Scientist: The target is a bacterial acyl carrier protein: MSSKETIRSFFGPELENNRVENGDSLLMAGIIDSLKMMDLITFLEKEFDVSIGDDELMPENFDSIEAIDAFILEKKAA

The starting nanobody, numbered sequentially along its chain, is: QVQLQESGGGLVQAGGSLRLSCAASGSILSNSLVGWYRQAPGKQREFVAISFGDLAGLAGSVKGRFTISRDNAKNTVYLQMNSLEPEDTAVYYCNVFRKRRNYWGQGTQVTVSA

Predicted starting complex, target first:
């Protein structure tokens, strides 16, 4: 699976049911909330073998599948 | 440690408006997800609204009626509730997610009468 496909799998069918594309805002679509954020961080760290710092928890890194993917790719390249 | 205190709840007629406030201790809102959840008797707590940086999300059932905002200088989050319906009756909880922890207020009761 591509990294974007893997990230989409965390959210499940809710993305397709709400017609959420990779560039769409997860917050505005009602897909992500504060409780889901904790689970998402844990999933990403385990799945991609990266460490996500508290100072990196910002909308630019997490508000779309594309943003999350780009953030993870940047973490892995370091 | 974060402490949150909600206020602004009460009894209101259907069609009316209320503004909820959530005061947070410390300077925590700049880099936090902040939001509102609600729980009616016998039901699961449900998402209402979230703010993250300059972005906001709303549950489908409240879109067009509720607005979330925050004043980082006052360390306060607001929920403006318009066109209230009896189905909006619940205890409303303020929530802050910061540094991998979720913090909750004690809740404020909102009751919407027909």
């Amino acid at each position: 699976m591509s990294s974007k496909e893997t990230i989409r799998s965390f959210f499940g069918p809710e993305l397709e049911n709400n017609r959420v594309e990779n560039g769409d805002s997860l917050l505005m679509a009602g897909i992500i909330d504060s409780l889901k954020m904790m689970d998402l961080i844990t999933f990403l760290e385990k799945e991609f073998d990266v460490s996500i710092g508290d100072d990196e928890l910002m909308p630019e890194n997490f508000d779309s599948i594309e943003a999350i993917d780009a953030f993870i790719l940047e973490k892995k390249a370091a | 440690q974060v402490q949150l205190q909600e206020s602004g709840g009460g009894l209101v007629q259907a069609g009316g408006s209320l503004r909820l406030s959530c005061a947070a201790s410390g300077s925590i809102l700049s880099n936090s997800l902040v939001g509102w959840y609600r729980q009616a008797p016998g039901k699961q707590r449900e998402f209402v609204a979230i703010s993250f940086g300059d972005l906001a999300g709303l549950a489908g059932s409240v879109k067009g009626r509720f607005t979330i905002s925050r004043d980082n200088a006052k360390n306060t989050v607001y929920l403006q509730m318009n066109s209230l319906e009896p189905e909006d009756t619940a205890v409303y909880y303020c929530n802050v997610f910061r540094k991998r922890r979720n913090y909750w207020g004690q809740g404020t009761q909102v009751t919407v009468s027909a």

Every structure and outcome here is computed, not measured.

Would the nanobody edits Asn31Tyr + Phe52Leu + Ala56Met improve it? Phe52, in CDR2, lies against target Leu27, Met37 and Leu57 through Pro59; the other two only graze the target.

Colleague: Probably not; predicted binding is worse. Leu52 loses target Leu27 and Met37, while Tyr31 and Met56 add little. Leucine may be too small for this hydrophobic patch.

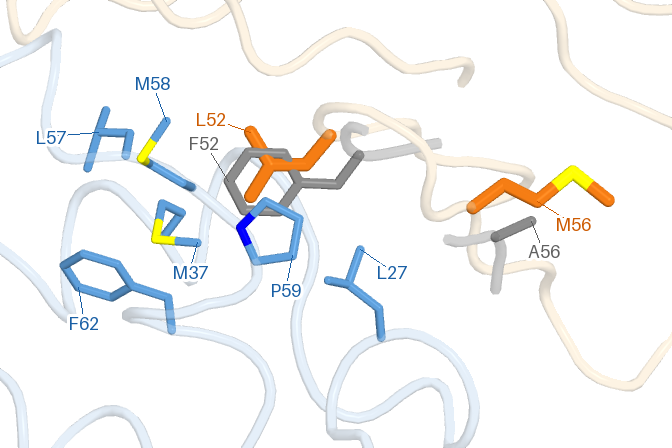
Phe52Leu + Ala56Met, old side chains gray and new orange, with target residues including Leu27, Met37 and Pro59 in blue. Only one of the repeated predictions is pictured each time, with dashes for its possible hydrogen bonds; the text goes by what most predictions agree on, which may be fewer bonds.

Scientist: Should Leu33Ile + Phe97Leu + Lys99Arg go into affinity maturation? Leu33 touches target Ser34 and Met37, Phe97 those plus Met38 and Ile41, and Lys99 meets Asp54.

Colleague: No; the variant is predicted to weaken binding. Ile33 and Arg99 keep their partners, but Leu97 loses target Ser34 and Ile41, which may be the cost.

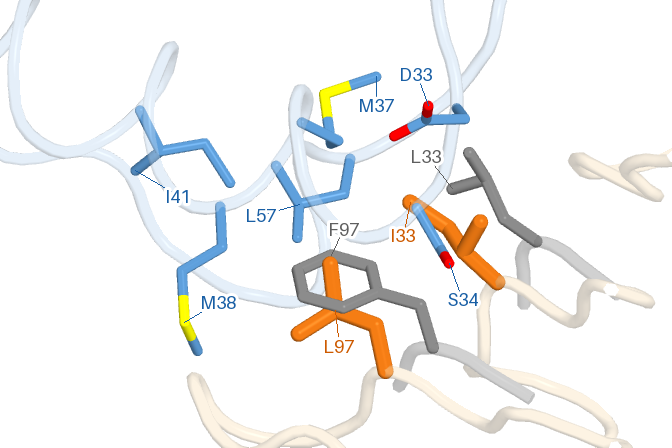
Phe97Leu + Leu33Ile beside target Ser34, Met37, Met38 and Ile41.

Scientist: How does Gly53Leu + Gly57Tyr + Asn102Gly compare with the incumbent? Gly53 brushes target Pro59, Gly57 Leu27 and Met28, and Asn102 Ser34 and Leu35.

Colleague: It is expected to bind far more weakly. No reliable pose emerges; perhaps the two glycine sites lack room for bulky side chains.

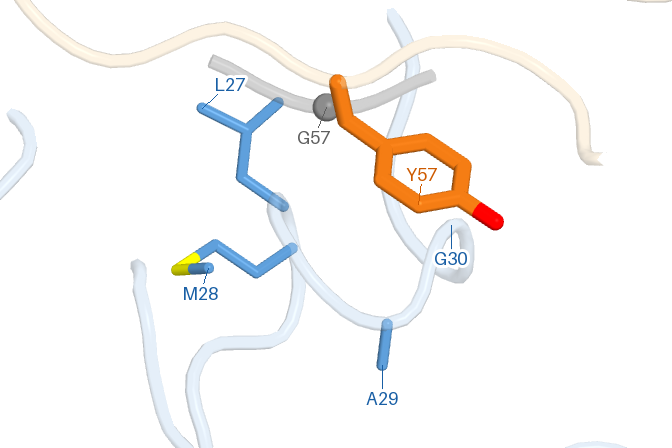
Gly57Tyr near target Leu27 through Gly30.

Scientist: Is Leu33Lys + Gly53Met + Ala56Phe better, worse or the same? Leu33 rests on target Ser34 and Met37; Gly53 skims Pro59, and Ala56 Leu27 and Met28.

Colleague: Far worse, by prediction, with no dependable placement. Charge beside target Met37 or crowding in CDR2 could be responsible.

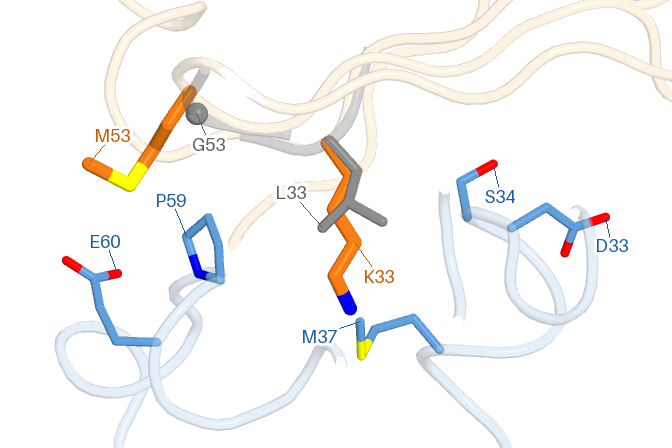
Leu33Lys + Gly53Met laid onto the earlier design's pose, near target Ser34, Met37 and Pro59.

Scientist: Would Phe52Trp + Leu55Phe + Asn102Phe help? Phe52 covers the hydrophobic patch, Leu55 touches target Asp63, and Asn102 hardly reaches Ser34 and Leu35.

Colleague: Probably, yes; predicted binding improves, making this the incumbent. Trp52 adds target Phe62, Phe55 adds Leu27 and Pro59, and Phe102 settles against Ser34, Leu35 and Met38. Together the rings likely bury more nonpolar surface.

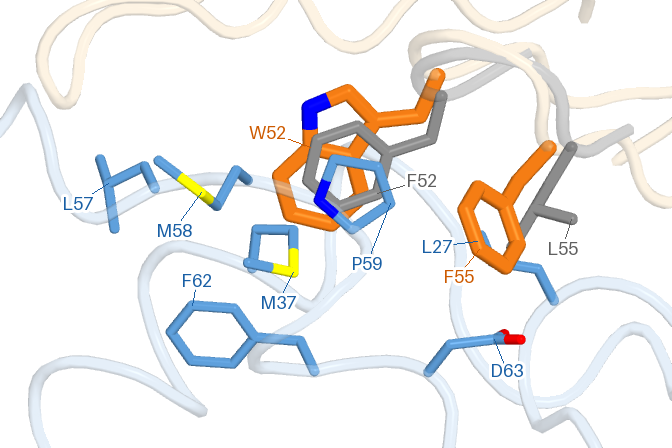
Phe52Trp + Leu55Phe with target Leu27, Pro59, Phe62 and Asp63.

Scientist: Should Leu33Ile + Phe55Leu + Phe97Leu go forward? Leu33 contacts target Ser34 and Met37; Phe55 Leu27, Pro59 and Asp63; and Phe97 Met37, Met38 and Ile41.

Colleague: Optional; modelled binding is about the same, so the incumbent stays. Ile33 keeps its contacts, Leu55 loses target Leu27, and Leu97 retains only Met37. The contacts don't explain why those losses are tolerated.

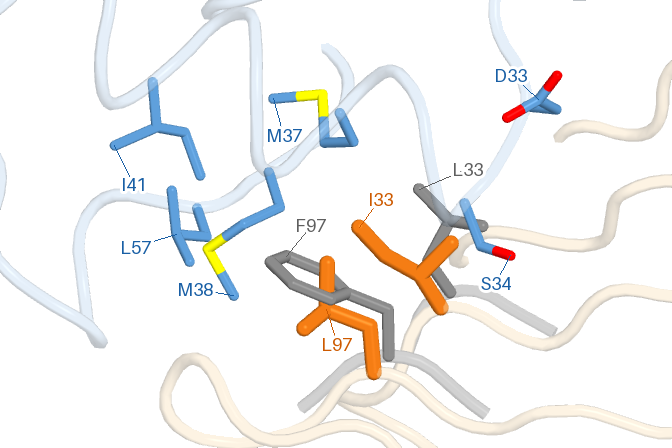
Phe97Leu + Leu33Ile near target Met37, Met38 and Ile41.

Scientist: How does Ile50Val + Gly57Val bind? Ile50 sits against target Leu27, Ile32 and Asp33, while Gly57 grazes Leu27 and Met28.

Colleague: Far more weakly than the incumbent, in the prediction. Val57 presses on target Leu27 and Met28, but Val50 nearly loses contact, and binder Tyr37 loses a hydrogen bond to target Leu35's backbone. Shortening one side chain while enlarging the other may unseat the binder.

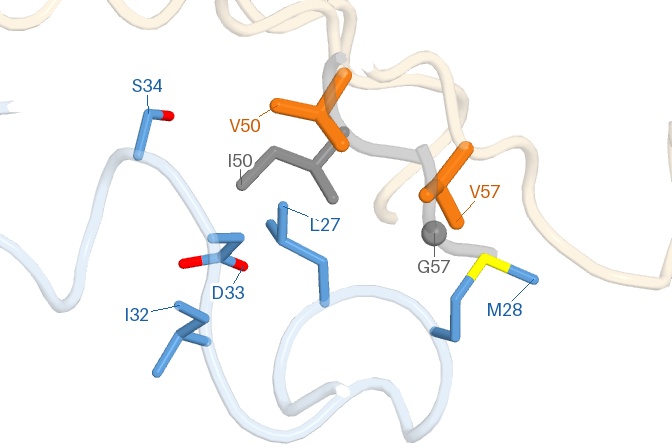
Ile50Val + Gly57Val with target Leu27, Met28, Ile32 and Asp33.

Scientist: Is Phe55Leu + Lys99Arg + Arg100Lys better, worse or the same? Phe55 reaches target Leu27, and Lys99 Asp54. Arg100, in CDR3, touches target Met38, forms salt bridges with Glu45 and Asp54, and hydrogen-bonds to Ile52's backbone.

Colleague: Worse, as computed. Lys100 keeps the backbone bond but neither salt bridge, Arg99 scarcely reaches Asp54, and Leu55 loses Leu27. Arginine's broad charged group at 100 may span two acids better than lysine can.

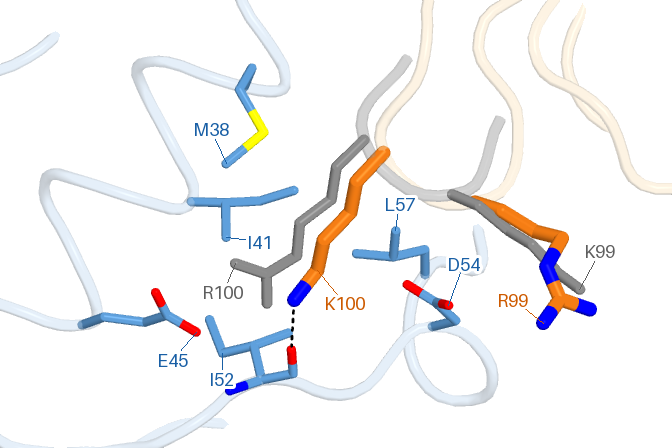
Arg100Lys + Lys99Arg near target Glu45, Ile52 and Asp54.

Scientist: Would Phe55Leu + Arg100Lys + Phe102Leu improve the binder? The first two start from the same contacts, and Phe102 covers target Ser34, Leu35 and Met38.

Colleague: Probably not; the prediction is worse. Leu102 keeps its partners, but Leu55 holds only target Asp63, and Lys100 loses Asp54 and Met38. Either loss could matter.

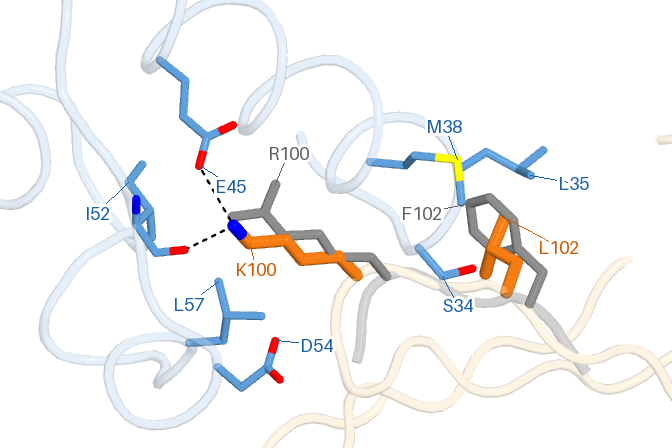
Arg100Lys + Phe102Leu with target Leu35, Met38, Glu45 and Asp54.

Scientist: Should Gly35Thr + Ala56Gly enter maturation? Gly35 only brushes target Ser34, and Ala56 Leu27 and Met28.

Colleague: Yes; it boosts predicted binding and becomes the incumbent. Thr35 hydrogen-bonds to target Ser34, though binder Tyr37 loses its bond to that side chain. Gly56 makes a backbone-to-backbone hydrogen bond with target Met28, perhaps because glycine lets the loop approach closely.

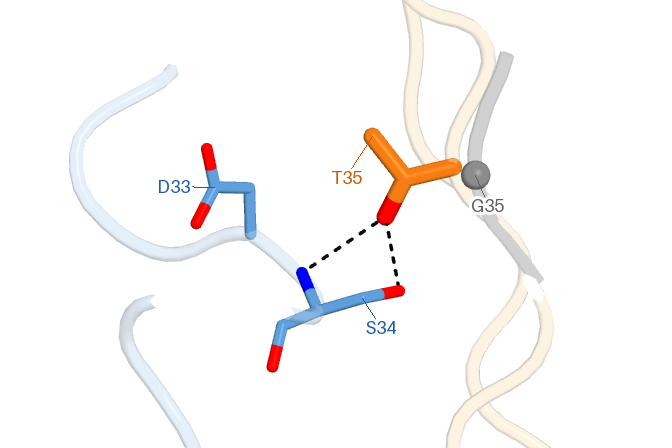
Gly35Thr beside target Asp33 and Ser34.

Scientist: How does Thr35Val + Phe55Leu + Lys99Tyr compare? Thr35 bonds to target Ser34, Phe55 spans Leu27, Pro59, Glu60 and Asp63, and Lys99 meets Asp54.

Colleague: Its modelled binding is far weaker. Val35 touches target Ser34 without bonding, Leu55 loses Leu27 and Glu60, and Tyr99 hardly reaches Asp54. Binder Gly56's backbone bond also goes, so several losses probably add up.

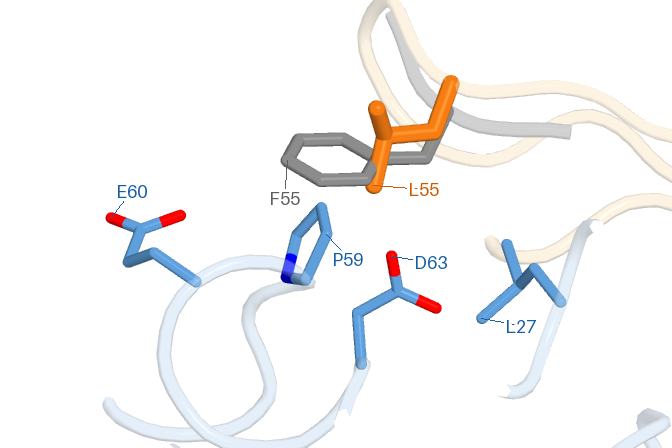
Phe55Leu with target Leu27, Pro59, Glu60 and Asp63.

Scientist: Is Leu33Val + Thr35Ala + Gly53Ser better, worse or the same? Leu33 touches target Ser34 and Met37, Thr35 bonds to Ser34, and Gly53 has no lasting contact.

Colleague: Better, by prediction, and it is the new incumbent. Val33 loses target Met37 and Ala35 gives up the hydrogen bonds, but Ser53 meets Pro59. Binder Tyr37 and Lys63 regain bonds to target Ser34 and Met28's backbone, respectively. Smaller side chains may let the framework seat better.

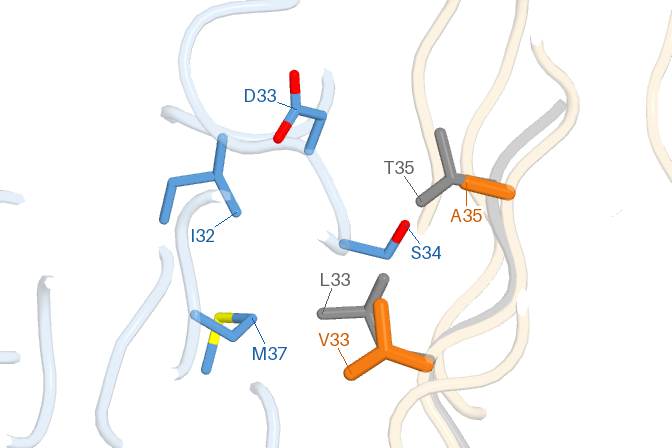
Leu33Val + Thr35Ala near target Asp33, Ser34 and Met37.

Scientist: Would Asn31Ile + Arg98Tyr + Arg100Lys help? Only Arg100 has steady contacts, with target Met38, Glu45, Ile52 and Asp54.

Colleague: Probably not; predicted binding is far worse. Ile31 and Tyr98 make no stable contact, and Lys100 loses target Met38 and Asp54. That may contribute, but doesn't fully explain so large a drop.

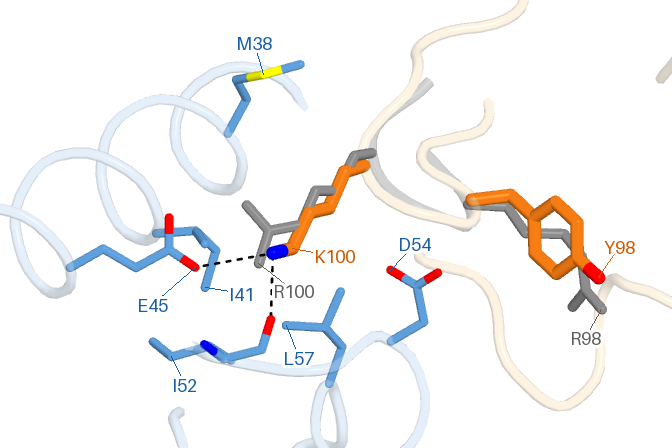
Arg100Lys + Arg98Tyr with target Met38, Glu45 and Asp54.

Scientist: Should Ile50Asn + Trp52Tyr + Gly56Val go forward? Ile50 contacts target Leu27, Ile32 and Asp33, Trp52 covers the hydrophobic patch, and Gly56 bonds to Met28.

Colleague: No; it is expected to undermine binding severely, and the pose is uncertain. A polar residue against nonpolar surface, a smaller ring and a stiffer loop are all plausible causes.

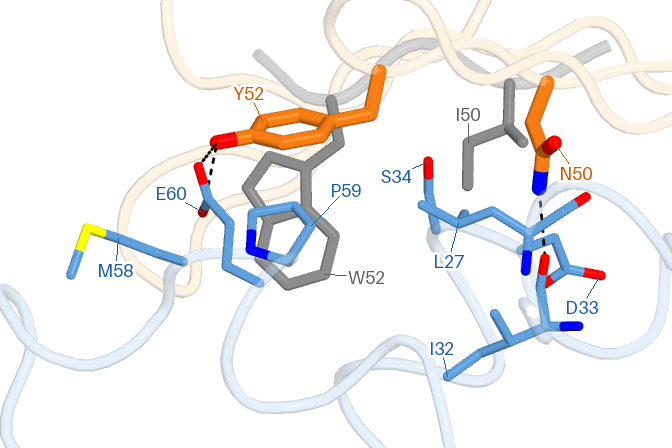
Trp52Tyr + Ile50Asn near target Leu27, Ile32, Met58 and Pro59.

Scientist: How does Phe55Tyr + Asn95Asp + Phe97Leu bind? Phe55 spans target Leu27, Pro59, Glu60 and Asp63, Asn95 bonds to Ser34, and Phe97 touches Met37, Met38 and Ile41.

Colleague: It is predicted to bind much like the incumbent, which stays. Tyr55 and Asp95 preserve those contacts, while Leu97 trades target Ile41 for Ser34. Binder Tyr37 loses its bond to target Asp33, but enough of the interface apparently survives.

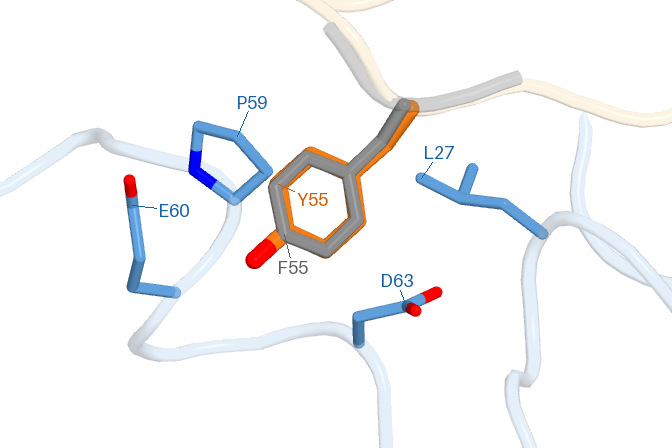
Phe55Tyr beside target Leu27, Pro59, Glu60 and Asp63.

Scientist: Is Ala35Gly + Phe55Leu + Gly57Ser better, worse or the same? Ala35 skims target Ser34, Gly57 skims Leu27 and Met28, and Phe55 sits as before.

Colleague: Far worse, as modelled. Gly35 adds nothing and Leu55 keeps only target Pro59. Ser57 bonds to target Leu27's backbone, but binder Gly56 and Lys63 lose their bonds to Met28. A side chain at 57 may displace the loop.

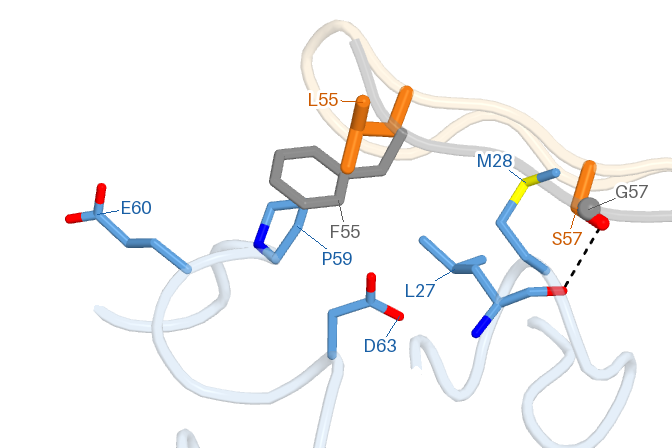
Phe55Leu + Gly57Ser with target Leu27, Met28 and Pro59.

Scientist: Would Gly56Ala + Gly57Tyr + Phe97Asp make the binder better? Gly56 bonds to target Met28, Gly57 lies lightly alongside, and Phe97 covers Met37, Met38 and Ile41.

Colleague: Probably not; the prediction is far worse, without a trustworthy pose. Aspartate likely suits that nonpolar helix face poorly, and replacing the glycines may crowd CDR2.

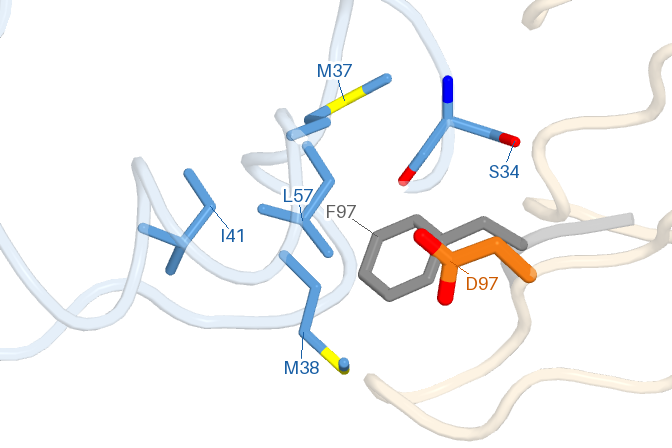
Phe97Asp near target Met37, Met38 and Ile41.

Scientist: Should Ala35Leu + Phe97Tyr + Lys99Tyr enter maturation? Ala35 grazes target Ser34, Phe97 rests on that helix face, and Lys99 meets Asp54.

Colleague: No; computed binding falls sharply, and no clear pose forms. Leucine may overfill the space beside target Ser34, though either tyrosine could contribute.

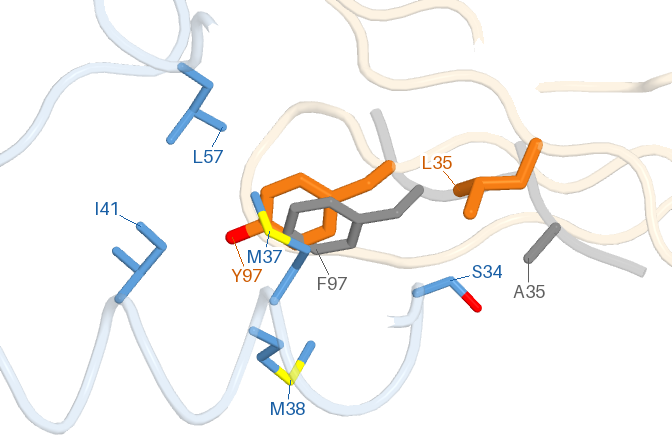
Phe97Tyr + Ala35Leu with target Ser34, Met37, Met38 and Ile41.

Scientist: Which design is best overall?

Colleague: The incumbent, carrying Leu33Val + Gly35Ala + Phe52Trp + Gly53Ser + Leu55Phe + Ala56Gly + Asn102Phe. It has a confidently modelled interface and is predicted to bind far better than the start: QVQLQESGGGLVQAGGSLRLSCAASGSILSNSVVAWYRQAPGKQREFVAISWSDFGGLAGSVKGRFTISRDNAKNTVYLQMNSLEPEDTAVYYCNVFRKRRFYWGQGTQVTVSA

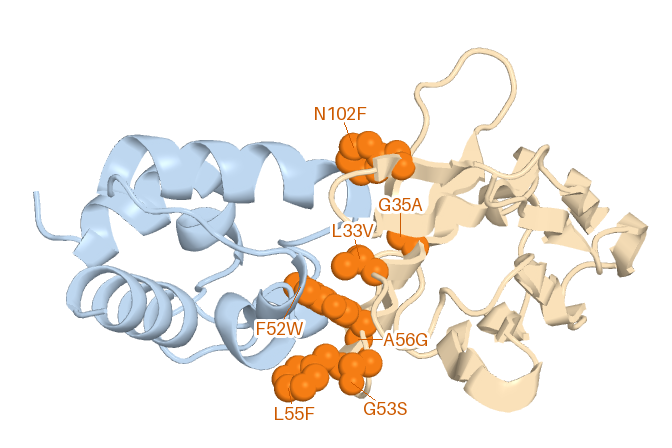
The final complex, target pale blue and binder pale orange, with side chains that differ from the start as orange spheres.

Scientist: What does this target want from a binder?

Colleague: Edits came in groups, so individual roles are inferred. The predictions favor broad hydrophobic cover: binder Ile50, Trp52 and an aromatic at 55 around target Leu27 and Pro59, with Phe97 and Phe102 along the helix bearing target Met38. Leucine at 97 is sometimes tolerated.

They also favor polar anchors: binder Arg100 between target Glu45 and Asp54, Tyr37 and Asn95 at target Ser34, and Gly56 against target Met28's backbone. Binder position 35 does best small, and 57 as glycine. They disfavor variants with lysine at 100, bulk at 56, any side chain at 57, or charge at 33 or 97 beside the target's methionines.